Target, a phage associated protein (possibly one domain of it): MTITHVYVVQSRETGDFLYPSDTGDVGHTPFINQAGFFFDRNEAIETALEEIGDNFIVFGFLTEM

Starting antibody Fv: VH: QVQLLQSGAELVRPGASVTLSCKASGYNFTRYPLHWVKQTPVRGLDWIGAFNPKTGDSASNQKVKGRAILTADKSSSTAYMELRSLTSEDSAVYYCTRELMGIGPAVWGTGTTVTVSS VL: DVLMTQTPLSLPVSLGGQASISCRSSQSLLDDNGVTDLEWYLQKPGQSPKLLIYKKFLRFSGVPDRFSGSGSGTDFTLKISRVETEDLGVYYCFQNLHKPSTFGGGTKLEIK

In silico complex, binder last:
Amino acid sequence: MTITHVYVVQSRETGDFLYPSDTGDVGHTPFINQAGFFFDRNEAIETALEEIGDNFIVFGFLTEM
Amino acid sequence: QVQLLQSGAELVRPGASVTLSCKASGYNFTRYPLHWVKQTPVRGLDWIGAFNPKTGDSASNQKVKGRAILTADKSSSTAYMELRSLTSEDSAVYYCTRELMGIGPAVWGTGTTVTVSS
Amino acid sequence: DVLMTQTPLSLPVSLGGQASISCRSSQSLLDDNGVTDLEWYLQKPGQSPKLLIYKKFLRFSGVPDRFSGSGSGTDFTLKISRVETEDLGVYYCFQNLHKPSTFGGGTKLEIK
Repeated sequence: MTITHVYVVQSRETGDFLYPSDTGDVGHTPFINQAGFFFDRNEAIETALEEIGDNFIVFGFLTEM
Repeated sequence: QVQLLQSGAELVRPGASVTLSCKASGYNFTRYPLHWVKQTPVRGLDWIGAFNPKTGDSASNQKVKGRAILTADKSSSTAYMELRSLTSEDSAVYYCTRELMGIGPAVWGTGTTVTVSS
Repeated sequence: DVLMTQTPLSLPVSLGGQASISCRSSQSLLDDNGVTDLEWYLQKPGQSPKLLIYKKFLRFSGVPDRFSGSGSGTDFTLKISRVETEDLGVYYCFQNLHKPSTFGGGTKLEIK
């Protein structure tokens, strides 16, 4: 069991979370249990800026991996 | 609808060069690095190299020993691989593939078959 | 270079059965943050490879839960329960922590 620091991105405007979609796009989902994990904070920020713009939150937390 | 559409099959002679193309659509072309992967029946998948369209940086496998030149044209959203000094060992299917959200090859192109014969 | 060794080379299974594919790396794939940089791909006949698993055990979108990944810093396993005809093809492990990035030699999943 490994505890890892991960990040999740949420749009402040829609409340949706970002995830890696099988269509190749960055997907948006209203459900936190479908949110994609980022393992690098800079990648989370860059993805949020591209997909959402300035109005986002990045949550950092520890989870079992 | 992200797509990586690769150029058609190539029949080339030993010693020549070939340039393979990979046209990207459905996303901001400069957002994610692209990788090139070789496939043969005997050896399976071999990583050739990667190109970052945002920075222009590239890296390639020592196995190609500088014969692979990775470039892109931002205006046409197209990545290119030029492979020089071809031998029969270069006969293979070549894929371009794209990263997604810090994940390595997550989106794969259609593949281009290269046949090197005299 | 990091050598990725897959076993077996060929794995015959019955439909509805279970399959277990091993991948061993010559160097640890654990990064400084405790994240394992190991991916699994399936290439079905006549198709491009498709991503199944990333970071050792995370299923990519659209991948059924009968696929699971596990392992340590150098020993990794892909398990497939209730094998279906759509699962047949060649499976590859892949690392992108160390340059050059390297694939395993592949494991062909086929019907007994």

The site combines a strand-and-loop stretch from target Tyr19 to Val26, an aromatic loop around Phe38 and Phe39, and an acidic helix carrying Glu43, Glu46 and Glu50. At the start, the heavy chain meets all of these, while the light chain covers target Pro20 to Asp22, Phe39, Thr4 and Met65. Numbering runs sequentially along each chain, without an antibody numbering scheme. All structures and binding effects here are computed estimates that only experiments could confirm. Each round is compared with the baseline, meaning the best design so far.

Round 1 makes the heavy-chain swaps p.Leu100Tyr and p.Met101Leu in CDR-H3, and is expected to reduce affinity. Tyr100 keeps leucine's contacts with target Pro20 and Gly24 and adds hydrogen bonds to the backbone of target Ser21 and Asp25. Leu101 picks up target Thr47 but loses Tyr19. Flexible methionine may fit this hydrophobic patch better, though either swap could be responsible.

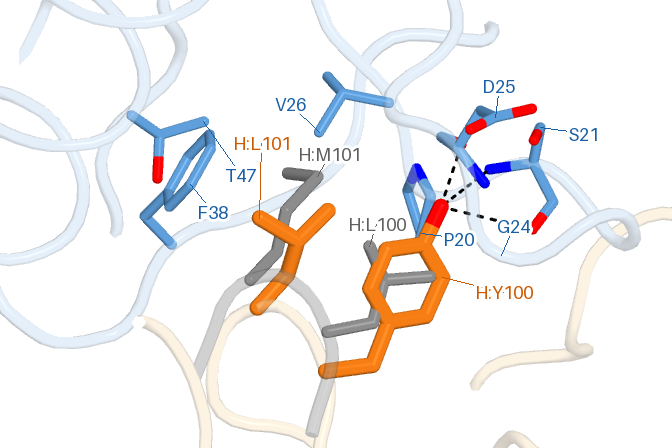
Heavy-chain p.Leu100Tyr and p.Met101Leu near target Pro20, Gly24, Val26 and Phe38, with old side chains gray, new ones orange and target residues blue. Dashes in these pictures mark polar contacts in a single prediction; the text follows the consensus of the predictions, so the two can differ.

Round 2 tries light-chain p.Asp32Ser in CDR-L1, with essentially no change in expected affinity. Neither residue holds a steady contact with the target, so the charge here seems to matter little. The baseline stays.

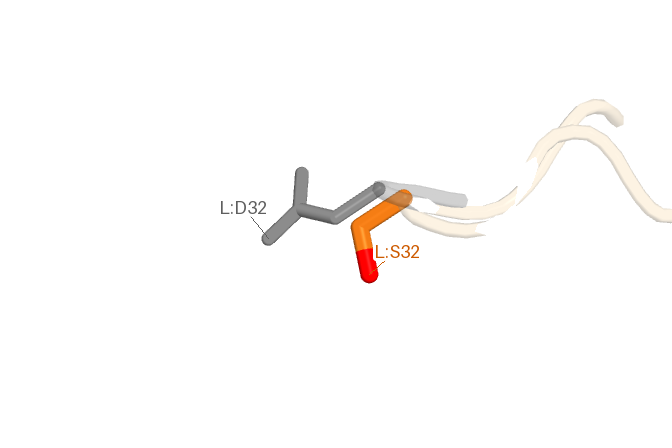
Light-chain p.Asp32Ser, with no target residue close enough to draw.

Round 3 pairs light-chain p.Asp32Ser with heavy-chain p.Gly104Thr, and affinity is expected to fall. Neither position contacts the target steadily, before or after. Since the serine is neutral alone, suspicion falls on Thr104, whose branched side chain may disturb CDR-H3. Nearby, heavy-chain Met101 gains target Gly36, while heavy-chain Arg31 stops packing against target Glu46.

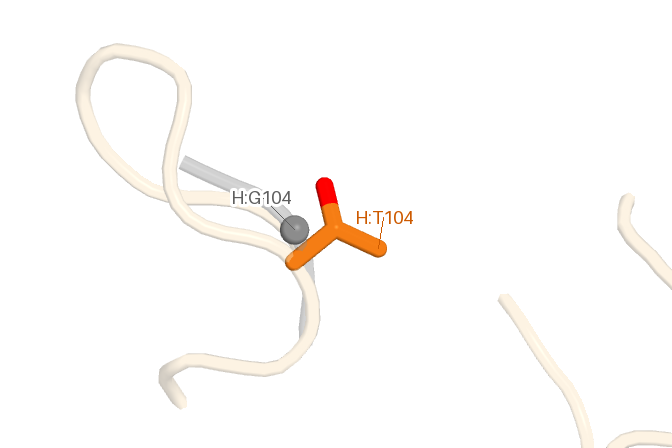
Heavy-chain p.Gly104Thr, with no target residue within drawing range.

Round 4 combines heavy-chain p.Asn28Tyr, p.Arg31Tyr and p.Leu100Thr with light-chain p.Asn33Trp. The set is expected to reduce affinity sharply. Heavy-chain position 28 loses its hydrogen bond to target Glu50. Tyr31 still rests against that glutamate, but cannot make arginine's salt bridges to target Glu43 and Glu46. Thr100 trades packing on target Pro20 for a hydrogen bond to the Gly24 backbone, and light-chain Trp33 only grazes the target. Removing positive charge opposite an acidic helix is one plausible cost.

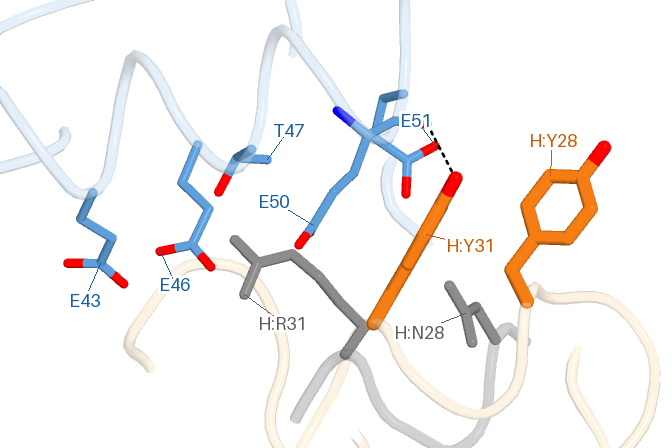
Heavy-chain p.Arg31Tyr and p.Asn28Tyr opposite target Glu43, Glu46, Thr47, Glu50 and Glu51.

Round 5 makes light-chain p.Phe57Ile in CDR-L2, which is expected to enhance affinity. Both side chains lie against target Met65, so the contacts alone do not explain the gain. A compact aliphatic group may simply fit beside the methionine better than a ring does. Ile57 joins the baseline.

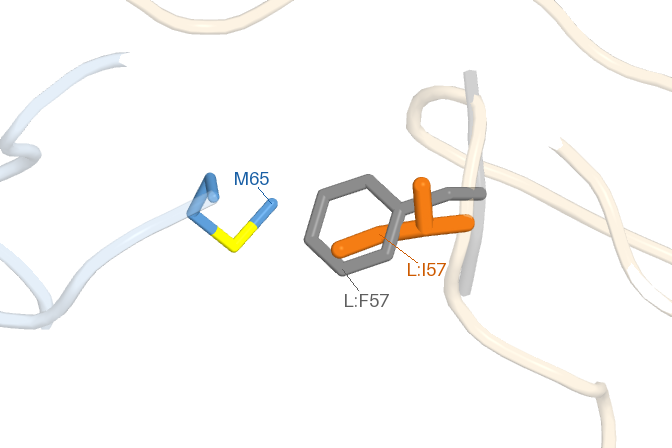
Light-chain p.Phe57Ile beside target Met65.

Round 6 brings heavy-chain p.Leu34Tyr, p.Glu99Ser and p.Gly102Ala together with light-chain p.Lys56Met, and expected affinity rises. Heavy-chain Gly102 only skims target Glu43, whereas alanine settles against target Phe39, a sensible partner for a methyl group. Heavy-chain positions 34 and 99 have no steady target contact either way, although removing a glutamate could ease repulsion from this acidic target. Light-chain position 56 remains at the fringe of target Met65.

The surroundings shift too: heavy-chain Tyr32 gains target Val26, heavy-chain Leu100 gains target Asp25, and light-chain Leu58 leaves target Phe39, now lying against Phe37 and Met65. No swap can be credited separately, and all four carry forward.

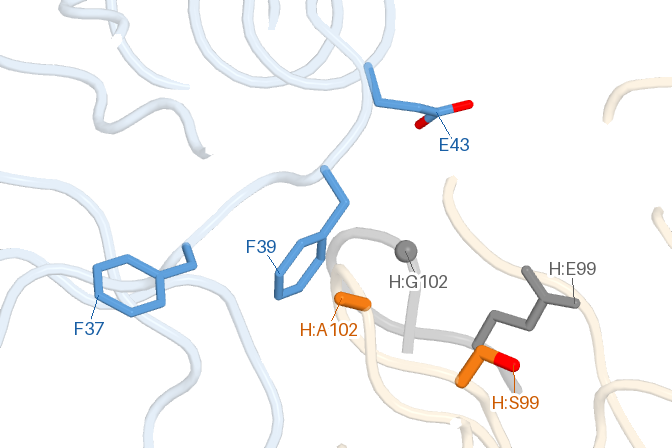
Heavy-chain p.Gly102Ala and p.Glu99Ser with target Phe37, Phe39 and Glu43.

Round 7 tests heavy-chain p.Lys54Pro and p.Ala102Arg with light-chain p.Ile57Phe and p.Leu58Phe. A large reduction in affinity is expected. Heavy-chain Arg102 forms a salt bridge with target Glu46 and a hydrogen bond to Thr47, but gives up Phe39. Pro54, in CDR-H2, loses lysine's salt bridge to target Glu50. On the light chain, Phe57 undoes the swap from round 5, and Phe58 adds target Phe39 to its contacts, while Gly34 loses a backbone hydrogen bond to target Thr4. The new contacts evidently do not compensate.

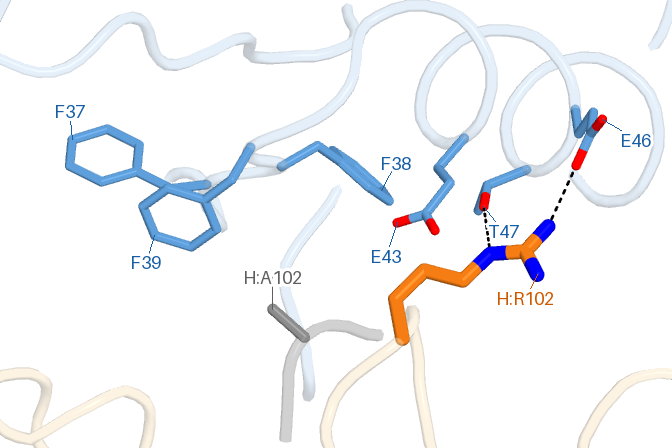
Heavy-chain p.Ala102Arg among target Phe38, Phe39, Glu43, Glu46 and Thr47.

Round 8 applies light-chain p.Tyr54Leu, p.Leu58Tyr, p.Phe60Gly and p.Ser61Lys, in and beside CDR-L2. These are expected to reduce affinity greatly, and the complex cannot be modelled with confidence, so the new contacts are unknown. In the baseline, light-chain Phe60 covers target Pro20, Ser21 and Asp22, with Ser61 alongside and Tyr54 just brushing the proline. Glycine removes that aromatic cover, a plausible cause, though the other swaps may contribute.

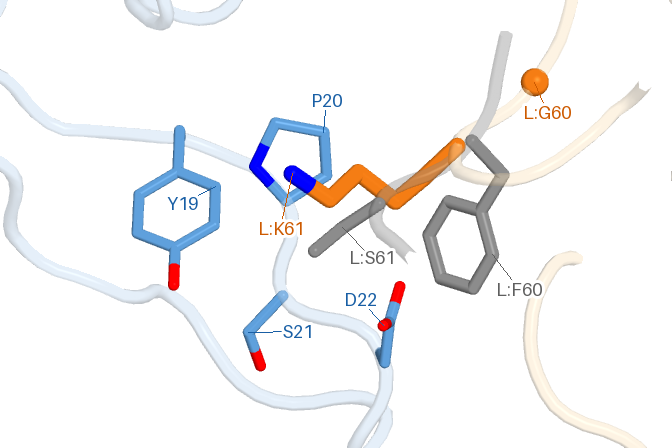
Light-chain p.Ser61Lys and p.Phe60Gly by target Tyr19, Pro20, Ser21 and Asp22.

Round 9 joins heavy-chain p.Ile103Tyr to light-chain p.Leu58Ile, and expected affinity drops steeply. Tyr103 stays on target Pro20 and adds a hydrogen bond to the backbone of target Phe37. Ile58 keeps target Met65 but exchanges Phe37 for Phe39, and light-chain Gly34 again loses its hydrogen bond to target Thr4. Extra bulk at one position or altered branching at the other may unsettle the fit.

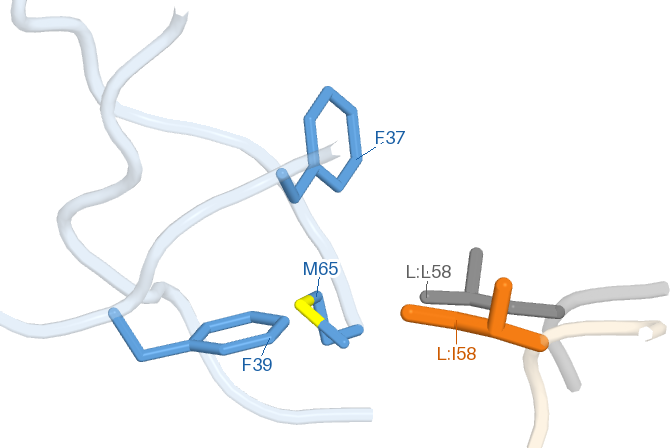
Light-chain p.Leu58Ile with target Phe37, Phe39 and Met65.

In round 10, heavy-chain p.Val107Thr and light-chain p.Leu58Pro are expected to reduce affinity. Valine sits against target Gly24, which the more polar threonine hardly reaches. Pro58 retains target Met65 but loses Phe37. Both swaps thin out nonpolar contact, which may account for the result.

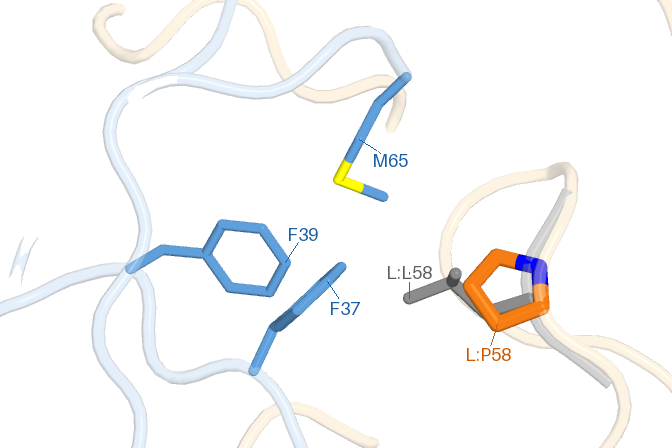
Light-chain p.Leu58Pro near target Phe37, Phe39 and Met65.

Round 11 introduces light-chain p.Lys99Asp in CDR-L3 and is expected to leave affinity about where it is. Neither side chain engages the target, which probably explains why even a charge reversal is tolerated. The baseline keeps lysine.

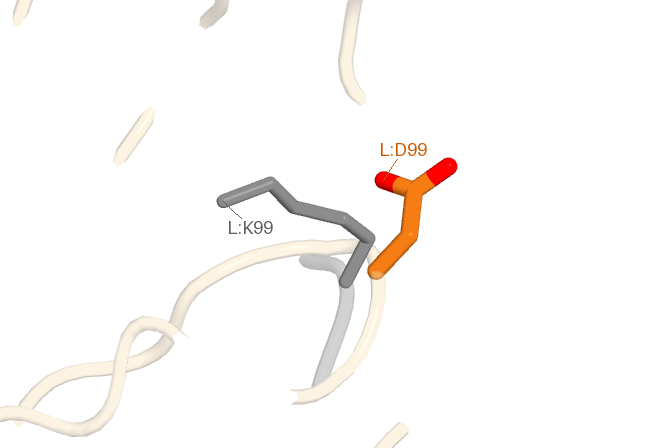
Light-chain p.Lys99Asp, with no target residue near enough to show.

For round 12, the swap is heavy-chain p.Ser58Pro in CDR-H2, and expected affinity holds level. The position has no lasting target contact with either residue. Proline's backbone restriction appears to bring neither benefit nor cost, and it is not adopted.

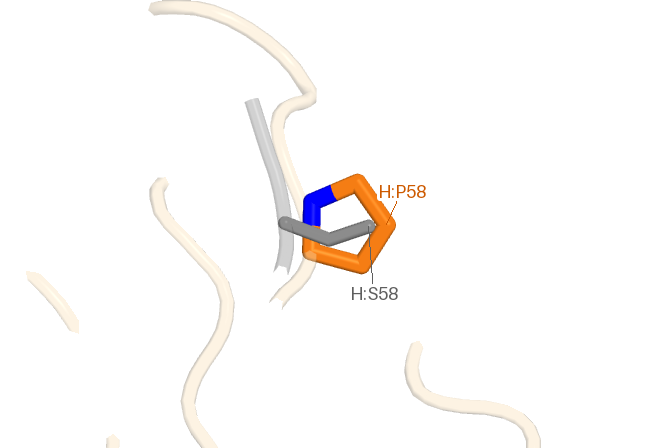
Heavy-chain p.Ser58Pro, with no target residue close enough to appear.

Round 13 combines heavy-chain p.Arg31Ala and p.Ala102Ile with light-chain p.Asn33Lys and p.Tyr54Asn, a set expected to reduce affinity. In this baseline, heavy-chain Arg31 forms salt bridges with target Asp25, Glu50 and Glu51, all of which alanine forfeits. Heavy-chain Ile102 touches target Phe38 as well as Phe39. Light-chain Lys33 gains packing on target Phe39 and a salt bridge to Asp40, while Asn54 loses tyrosine's faint contact with target Pro20. As in round 4, the missing arginine is a reasonable but unisolated suspect.

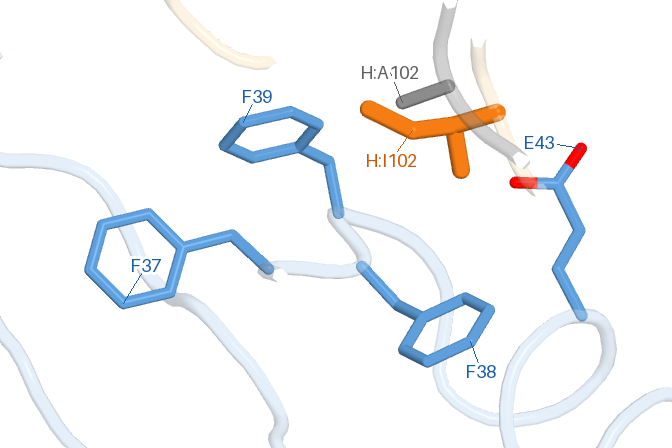
Heavy-chain p.Ala102Ile beside target Phe37, Phe38, Phe39 and Glu43.

Round 14 makes light-chain p.Phe60Trp, with no appreciable change in affinity expected. Tryptophan covers target Pro20, Ser21 and Asp22 just as phenylalanine does, and adds a hydrogen bond to the Pro20 backbone. Meanwhile light-chain Ser61 trades target Asp22 for Tyr19. Either ring seems adequate, and phenylalanine stays.

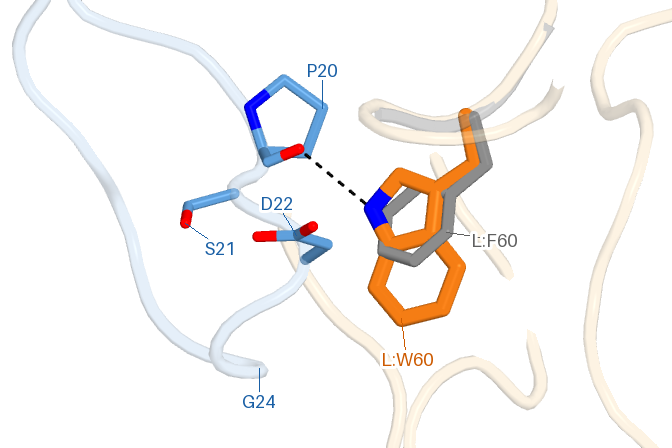
Light-chain p.Phe60Trp against target Pro20, Ser21 and Asp22.

Round 15 tries heavy-chain p.Tyr32Asp and p.Arg98Tyr with light-chain p.Lys55Thr and p.Leu58Ala. Expected affinity falls substantially. Heavy-chain Asp32 loses tyrosine's contact with target Val26, as does the unchanged heavy-chain Leu100. Light-chain Ala58 reaches neither target Phe37 nor Met65. Heavy-chain Tyr98 preserves the hydrogen bond to the target Gly24 backbone, and light-chain Thr55 still meets target Phe39. Lost packing could explain the drop, as could making the antibody more negative against an acidic partner.

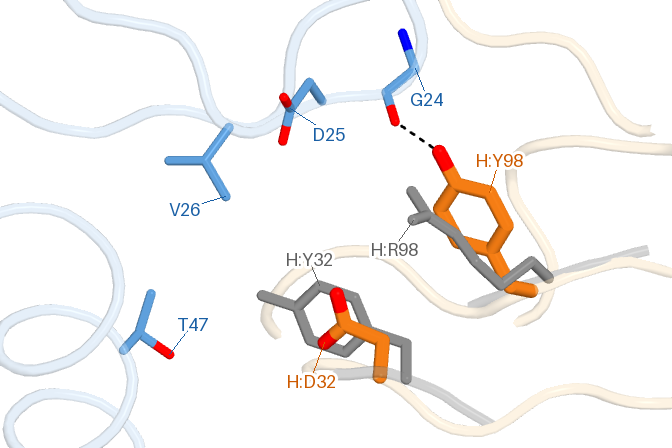
Heavy-chain p.Arg98Tyr and p.Tyr32Asp with target Gly24, Asp25, Val26 and Thr47.

Round 16 pairs heavy-chain p.Leu100Met with light-chain p.Ile57Pro and is expected to reduce affinity. Met100 matches leucine's contacts with target Pro20, Gly24, Asp25 and Val26. Pro57 largely loses touch with target Met65, and light-chain Ser61 shifts from target Ser21 and Asp22 toward Tyr19 and Pro20. Proline may be reshaping CDR-L2, although a cost from methionine cannot be excluded.

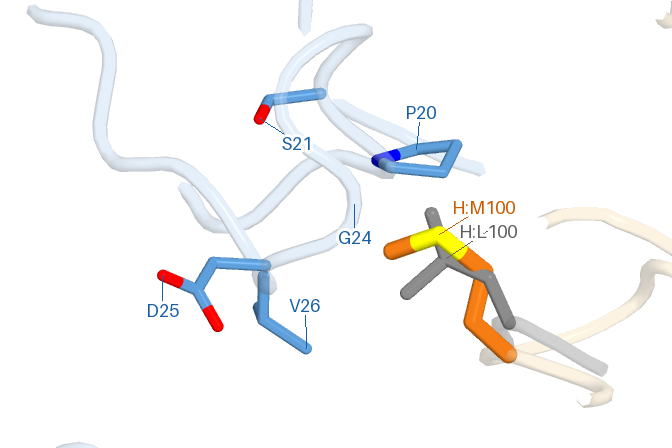
Heavy-chain p.Leu100Met among target Pro20, Gly24, Asp25 and Val26.

Round 17 makes heavy-chain p.Gly104Ser and p.Pro105Leu in CDR-H3, and the pair is expected to enhance affinity. Neither position contacts the target steadily, before or after, although light-chain Ser61 gains a hydrogen bond to the target Pro20 backbone. That bond also appears in losing designs, so it is a weak explanation. An indirect effect on loop shape is plausible. Given round 3, either unbranched serine suits position 104 better than threonine or the neighboring leucine makes the difference. Both swaps enter the baseline.

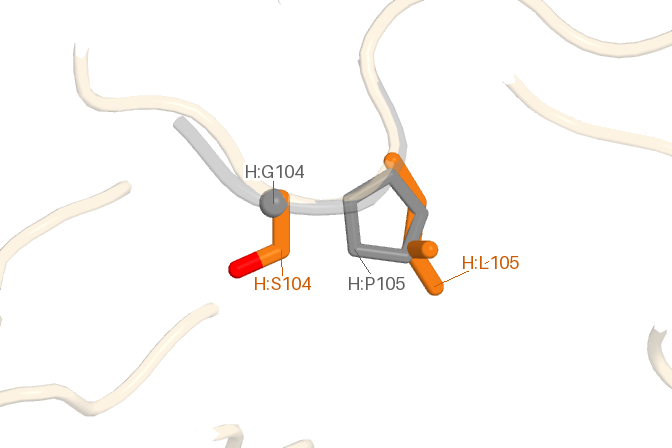
Heavy-chain p.Gly104Ser and p.Pro105Leu, with no target residue close enough to draw.

Round 18 combines heavy-chain p.Asn28Gln with light-chain p.Asn33Arg, p.Val35His and p.Lys55Tyr, and lower affinity is expected. Heavy-chain position 28 now has no steady contact with either residue. Light-chain Arg33 exchanges asparagine's hydrogen bond to the target Phe39 backbone for a salt bridge with Asp40. His35 keeps valine's contacts with target Thr4 and Phe39 and adds a hydrogen bond to the target His5 backbone, while Tyr55 stays on target Phe39. The contacts do not clearly explain the loss, though larger side chains may crowd that ring.

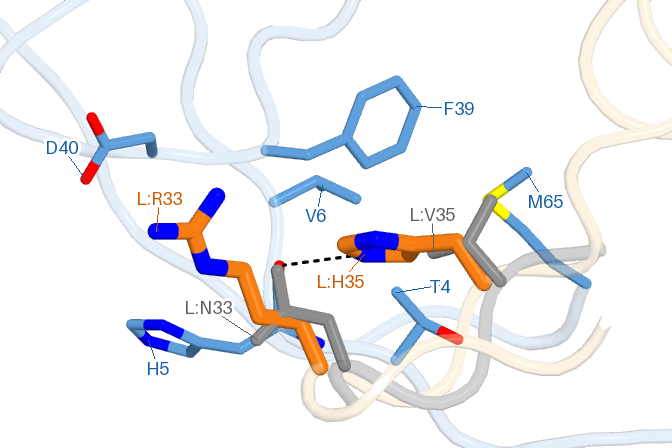
Light-chain p.Val35His and p.Asn33Arg near target Thr4, His5, Phe39 and Asp40.

The best design overall comes from round 17: VH: QVQLLQSGAELVRPGASVTLSCKASGYNFTRYPYHWVKQTPVRGLDWIGAFNPKTGDSASNQKVKGRAILTADKSSSTAYMELRSLTSEDSAVYYCTRSLMAISLAVWGTGTTVTVSS VL: DVLMTQTPLSLPVSLGGQASISCRSSQSLLDDNGVTDLEWYLQKPGQSPKLLIYKMILRFSGVPDRFSGSGSGTDFTLKISRVETEDLGVYYCFQNLHKPSTFGGGTKLEIK

It carries heavy-chain p.Leu34Tyr, p.Glu99Ser, p.Gly102Ala, p.Gly104Ser and p.Pro105Leu, plus light-chain p.Lys56Met and p.Phe57Ile. Its predicted affinity is far higher than that of the starting Fv, and its interface is modelled with confidence.

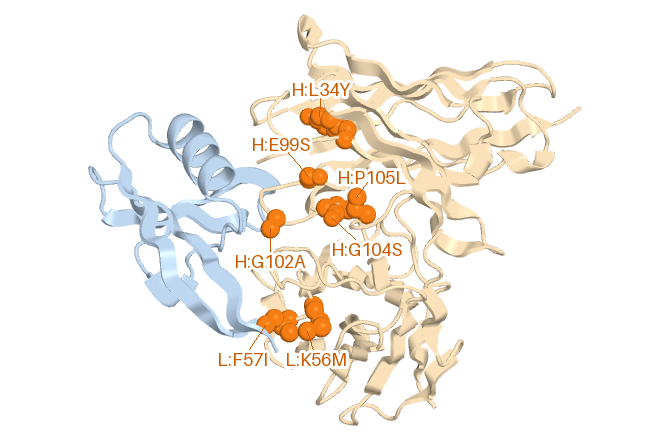
The final complex, with the target pale blue, the antibody pale orange and side chains that differ from the start as orange spheres.

For this target, the predictions favor a nonpolar core of heavy-chain Leu100, Met101, Ile103 and Val107 over target Tyr19, Pro20, Gly24, Val26 and Phe38, with an aromatic ring at light-chain position 60 covering target Pro20 to Asp22. Around target Phe39, they favor small heavy-chain Ala102 with light-chain Val35 and Lys55. Target Met65 and Phe37 suit the aliphatic pair of light-chain Ile57 and Leu58. At the edges, the favored design keeps positively charged heavy-chain Arg31 opposite target Glu50. It also hydrogen-bonds to the target backbone, through heavy-chain Val2 and Arg98 at target Thr23 and Gly24, and through light-chain Asn33 and Ser61 at target Phe39 and Pro20.

The predictions discourage replacing heavy-chain Arg31 or Leu100 or light-chain Leu58, putting proline at light-chain position 57, and adding bulk around target Phe39, though that evidence comes from combined swaps. They also give little reason to trade existing packing for a new hydrogen bond or salt bridge, since such bonds repeatedly appear in designs with lower expected affinity.